Side chains at a nanobody interface with a LysR family regulator

A tryptophan near the amino terminus is the most distinctive residue of this site, a broad aromatic ring in a largely helical surface. It belongs to the target, a LysR family transcriptional regulator from Enterobacteriaceae, and the binder is a nanobody. Nothing here is measured in a laboratory: every structure and outcome is a computed prediction.

Target sequence: MIDWNDYNYFALIADEGSYSQAALRAGVSKSVLSRRMAALEERLGVRLIQRTTRRLALTAAGEQFAVECRALVAQGERARAVVMAAQGKPTGNAARQRAGIYG

Starting nanobody: QVQLVESGGGLVQAGGSLRLSCVVSGSISGLNVMGWYRQAPGKQRELVAAIFSSGFAIYVDSVKGRFTISKDNAKKTVYLQMNSLKPEDTADYFCNLQIFGYRYENVWGQGTQVTVSS

Numbering runs sequentially along each chain, without an antibody scheme. Replacements are always in the binder, and each mutant is compared with the template, the best design so far.

The first mutant combines L31P in CDR1, F56Y in CDR2 and Y104R in CDR3. L31 lies against target A71, L72 and Q75, F56 against target Q64 and E68, and Y104 against target Y102. The predicted direction of binding is upward, and the mutant becomes the template. P31 meets target Q75 and G76, Y56 keeps the same partners, and R104 settles on the tryptophan, target W4. Binder V33 and I58 gain packing on target Y7 and L44 respectively, while binder Q98 trades its hydrogen bond to Y7 for one to the W4 backbone. No replacement can take the credit alone.

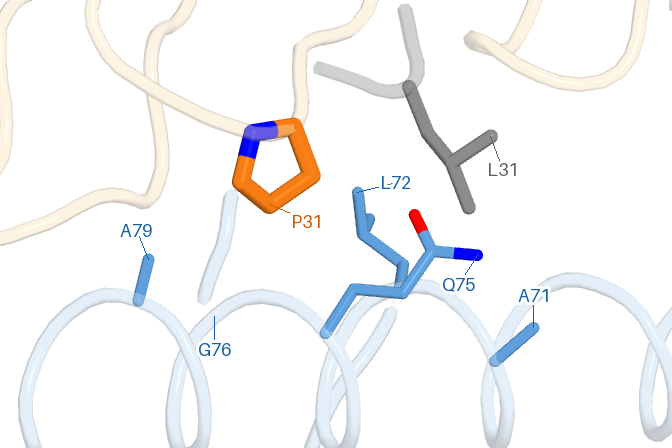
L31P near target A71, L72, Q75 and G76, with the old side chain gray, the new one orange and target residues blue. Only one of the repeated predictions is pictured each time, with dashes for its possible hydrogen bonds; the text goes by what most predictions agree on, which may be fewer bonds.

F52L replaces a CDR2 ring resting on target Y7, F65 and E68. The variant is expected to bind far worse, and the model cannot place it reliably. Leucine is hydrophobic too, but probably lacks the flat face and reach to span these neighbors.

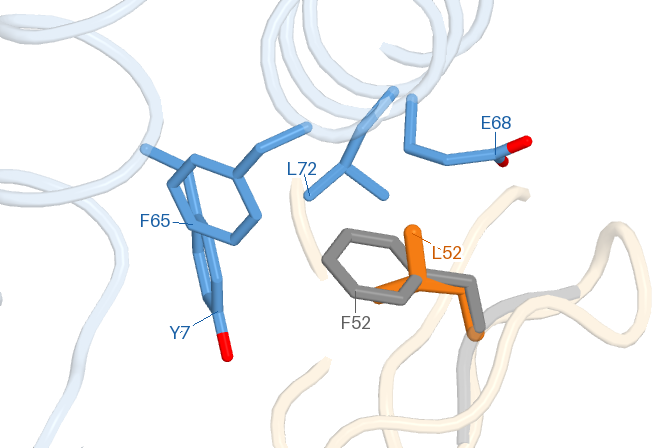
F52L laid onto the template's pose, with target Y7, F65, E68 and L72.

S54D changes a CDR2 serine that hydrogen-bonds to target E68. Binding drops sharply, per the model, leaving no dependable pose. The likely cause is a negative charge where a hydroxyl could donate to the glutamate.

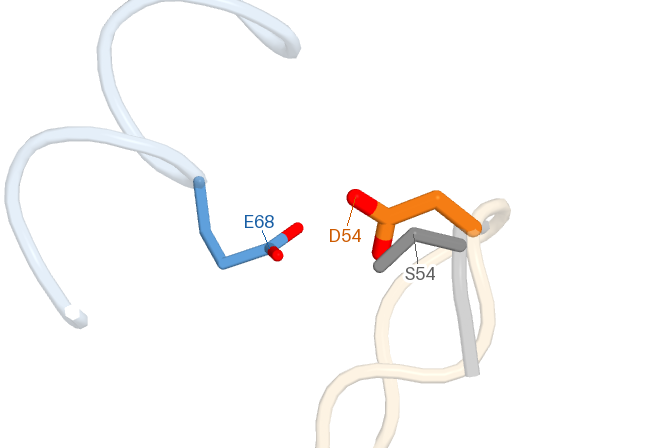
S54D laid onto the template's pose beside target E68.

S54E swaps the same partner of target E68 for a longer acid. Predicted binding heads steeply downward, and the placement is uncertain. Extra length apparently cures neither the repulsion nor the missing donor.

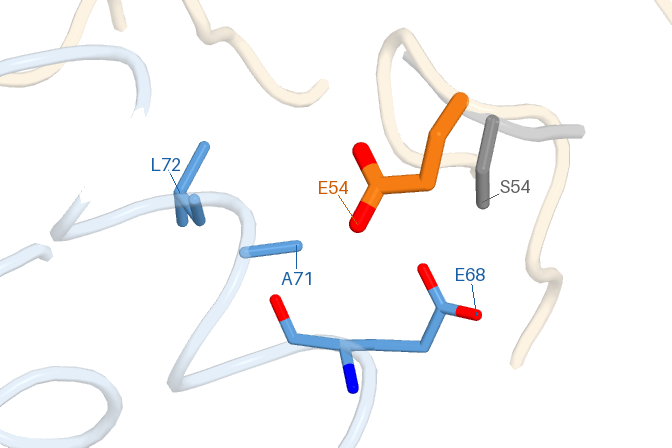
S54E laid onto the template's pose, with target E68, A71 and L72.

F100G removes a CDR3 ring that contacts target W4, Y7 and L72. This variant is predicted to bind better and becomes the template. G100 only grazes target W4, L72 and Q75, and binder P31 shifts from target G76 to A71. Lost packing does not explain a gain; perhaps the ring crowds the interface, or glycine lets the loop bend more comfortably.

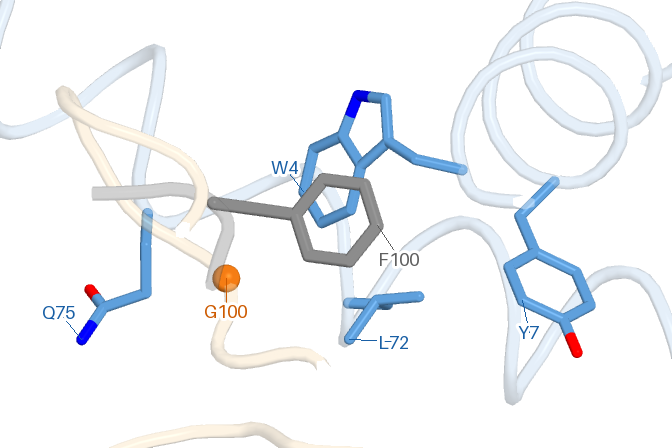
F100G with target W4, Y7, L72 and Q75.

R104F puts a ring in place of the arginine lying on target W4. Modelled binding falls a long way, with no trustworthy pose. A long, flexible cation can lie along a tryptophan face, which may suit this spot better than either phenylalanine or the original tyrosine.

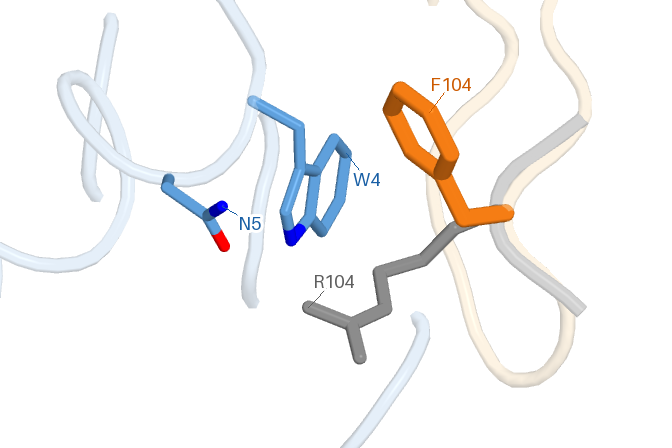
R104F laid onto the template's pose near target W4 and N5.

V33T alters a CDR1 valine that sits against target Y7 and L72. The prediction points strongly downward, and no convincing complex emerges. Threonine has nearly the same shape, so the likely cost is a polar hydroxyl in a hydrophobic contact.

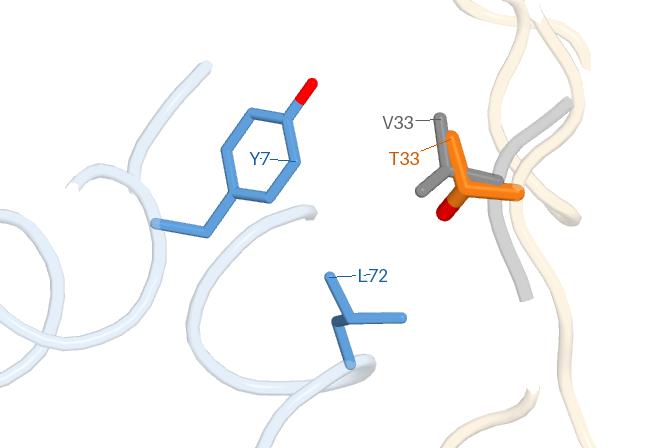
V33T laid onto the template's pose, with target Y7 and L72.

P31K replaces the proline that now leans on target A71. The variant is expected to bind much worse, and its position is unresolved. A long, charged residue may fit poorly against the helix, and the loop loses proline's rigidity.

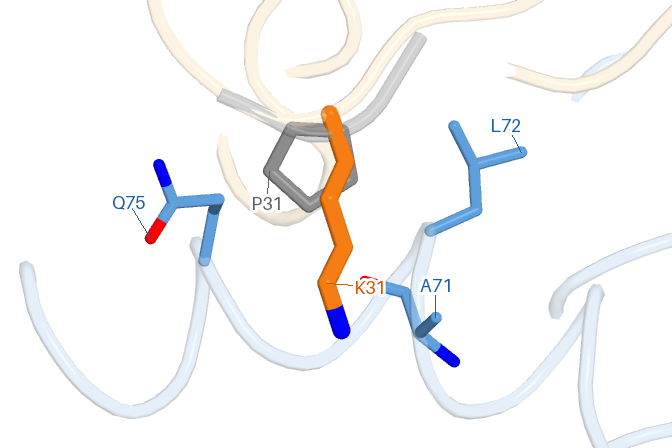
P31K laid onto the template's pose, with target A71, L72 and Q75.

G30K, P31S and V33F change CDR1 together. G30 brushes target Q75, P31 touches target A71, and V33 contacts target Y7 and L72. Binding plunges in the model, which settles on no pose. Added charge, lost rigidity and added bulk are all plausible causes, and this mutant cannot separate them.

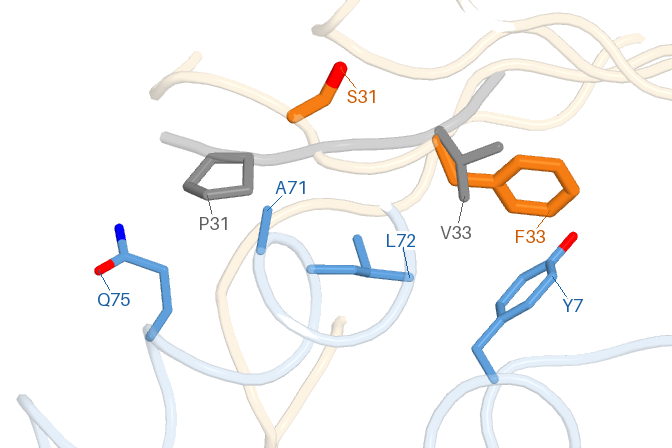
P31S and V33F laid onto the template's pose, with target Y7, A71, L72 and Q75.

V33M lengthens the side chain facing target Y7 and L72. The predicted trend is downward. M33 makes only faint contact with Y7 and no longer packs on L72, suggesting that hydrophobicity needs the right shape to be useful.

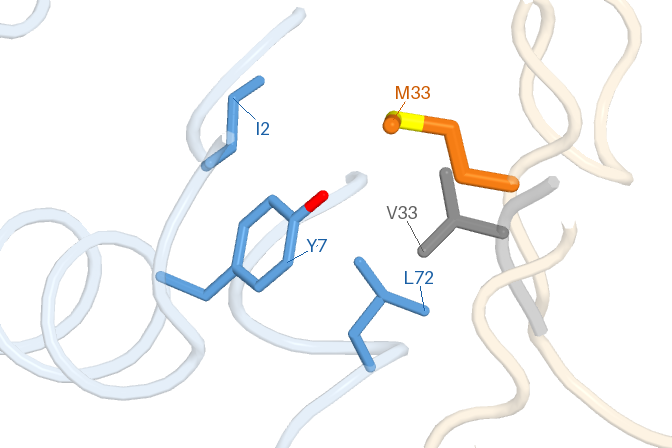
V33M with target I2, Y7 and L72.

V33W offers the same target pair, Y7 and L72, a large ring system. The variant is predicted to bind far worse, without a credible placement. Taken together, the replacements here suggest a snug space for something both small and nonpolar.

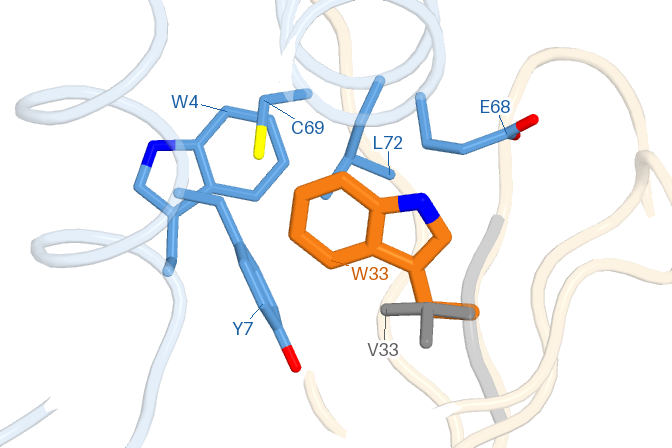
V33W laid onto the template's pose, with target W4, Y7, E68, C69 and L72.

Q98T shortens the CDR3 glutamine that hydrogen-bonds to the backbone of target W4. Binding rises, per the model, and this mutant becomes the template. T98 packs against W4 instead, and binder G101 gains a backbone-to-backbone hydrogen bond with target L72. The shorter side chain may let the loop settle closer.

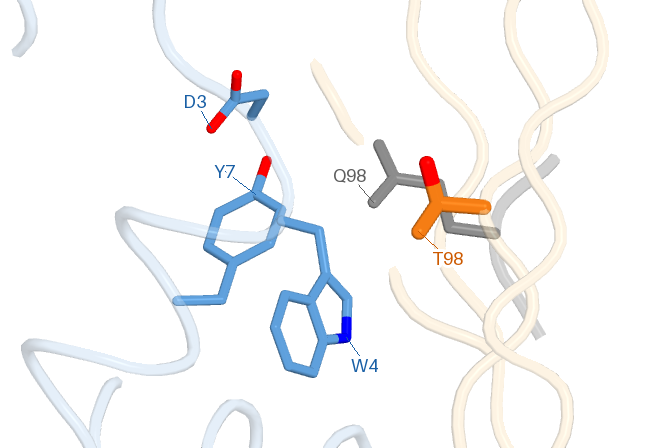
Q98T with target D3, W4 and Y7.

R103E reverses the charge of a CDR3 residue with no lasting target contact. Computed binding moves sharply downward, and the pose becomes unreliable. Direct contacts offer no explanation; loop shape or longer-range electrostatics may be involved.

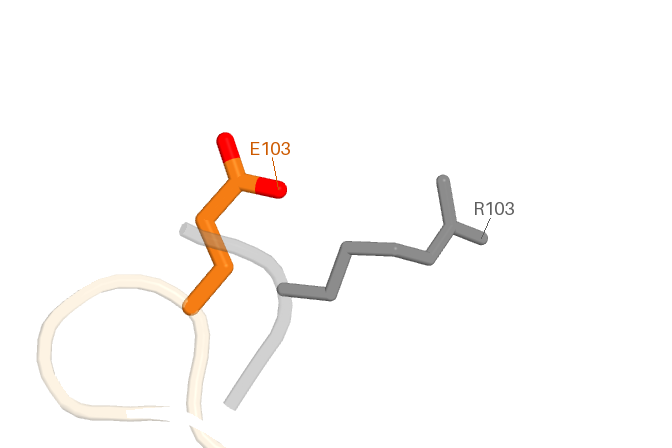
R103E laid onto the template's pose, with no target residue near enough to draw.

S53E adds an acid in CDR2, where the serine has no persistent target partner. The variant is expected to bind better and becomes the template. E53 has no persistent partner either, and binder P31 loses its contact with target A71. The contacts leave this gain unexplained.

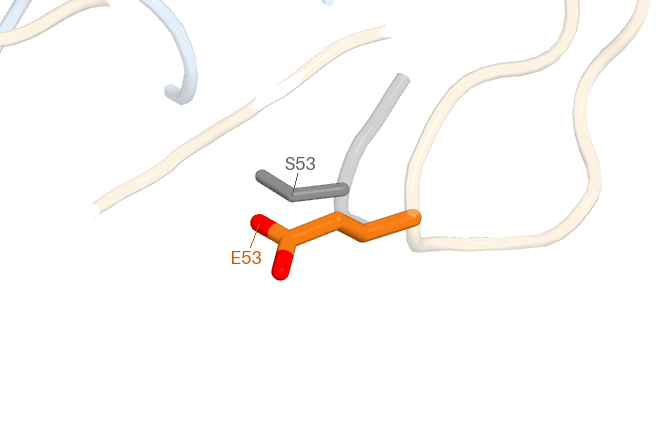
S53E, with no target residue near enough to draw.

A50L enlarges a CDR2 alanine that just reaches target Y7. Modelled binding drops. L50 only skims target I2, Y7 and L44, and the binder shifts. Binder P31 gains target W4 and G76, and binder L47 moves from target I2 to L44, but binder R45 leaves target M1 and binder E46 loses its salt bridge to target R43. The extra bulk seems to lever the framework out of place.

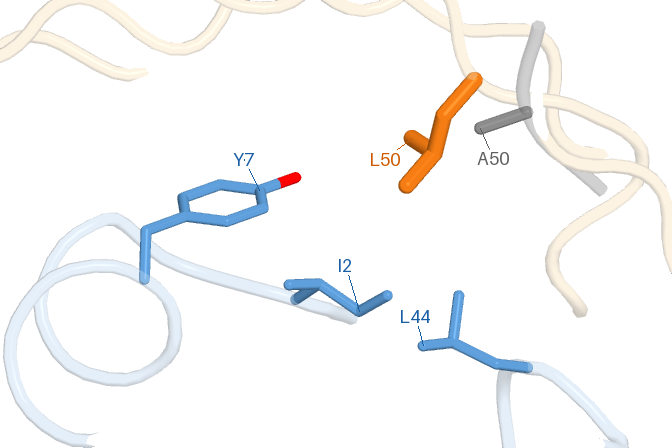
A50L with target I2, Y7 and L44.

P31F puts an aromatic ring in place of the proline, which now rests on target L72. The predicted direction is steeply downward. The pose moves and F31 finds no stable partner. Binder R45 and I58 lose their packing on target M1 and L44, and binder G101 loses its hydrogen bond to L72. As with lysine, a larger residue without proline's backbone constraint seems a poor fit.

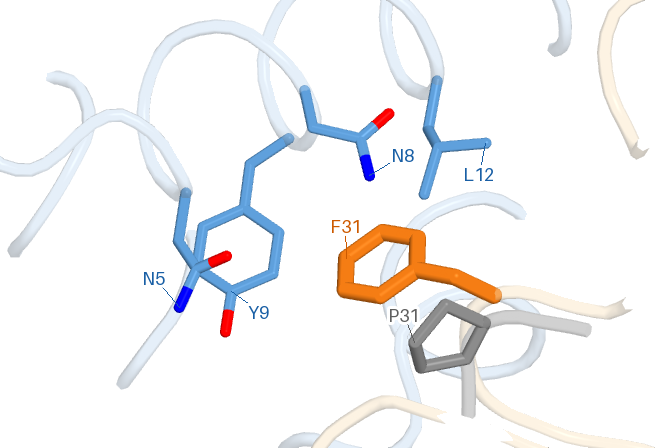
P31F with the old binder laid onto the new pose, near target N5, N8, Y9 and L12.

The best design overall is the S53E template, carrying L31P, S53E, F56Y, Q98T, F100G and Y104R. It is predicted to bind far better than the starting nanobody, with a confidently modelled interface.

Final nanobody: QVQLVESGGGLVQAGGSLRLSCVVSGSISGPNVMGWYRQAPGKQRELVAAIFESGYAIYVDSVKGRFTISKDNAKKTVYLQMNSLKPEDTADYFCNLTIGGYRRENVWGQGTQVTVSS

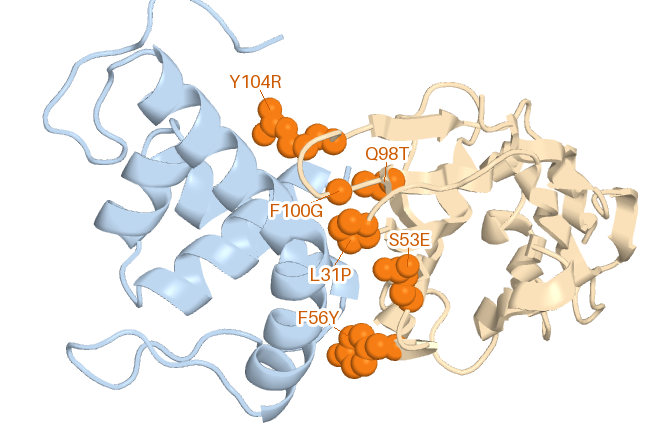
The whole final complex, with the target pale blue, the binder pale orange and side chains that differ from the start as orange spheres.

The predictions favor a binder that covers target Y7, F65 and L72 with closely fitted side chains: an aromatic ring at 52 and a small, nonpolar valine at 33, with proline at 31 against L72. Target E68 is best met by a neutral hydrogen-bond donor at 54, with Y56 packed alongside. Around target W4, the favored CDR3 has threonine at 98, glycine at 100 and arginine at 104, while the backbone at 101 bonds to target L72. The binder's framework also carries the modelled interface, with Y37, R45 and L47 at target M1 and I2, and E46, V60, D61 and K64 along target R43 to G45.

The predictions disfavor acids at 54 and 103, although glutamate is favored at 53. They also argue against polarity or bulk at 33, lysine or phenylalanine at 31, leucine at 50 or 52, and phenylalanine at 104.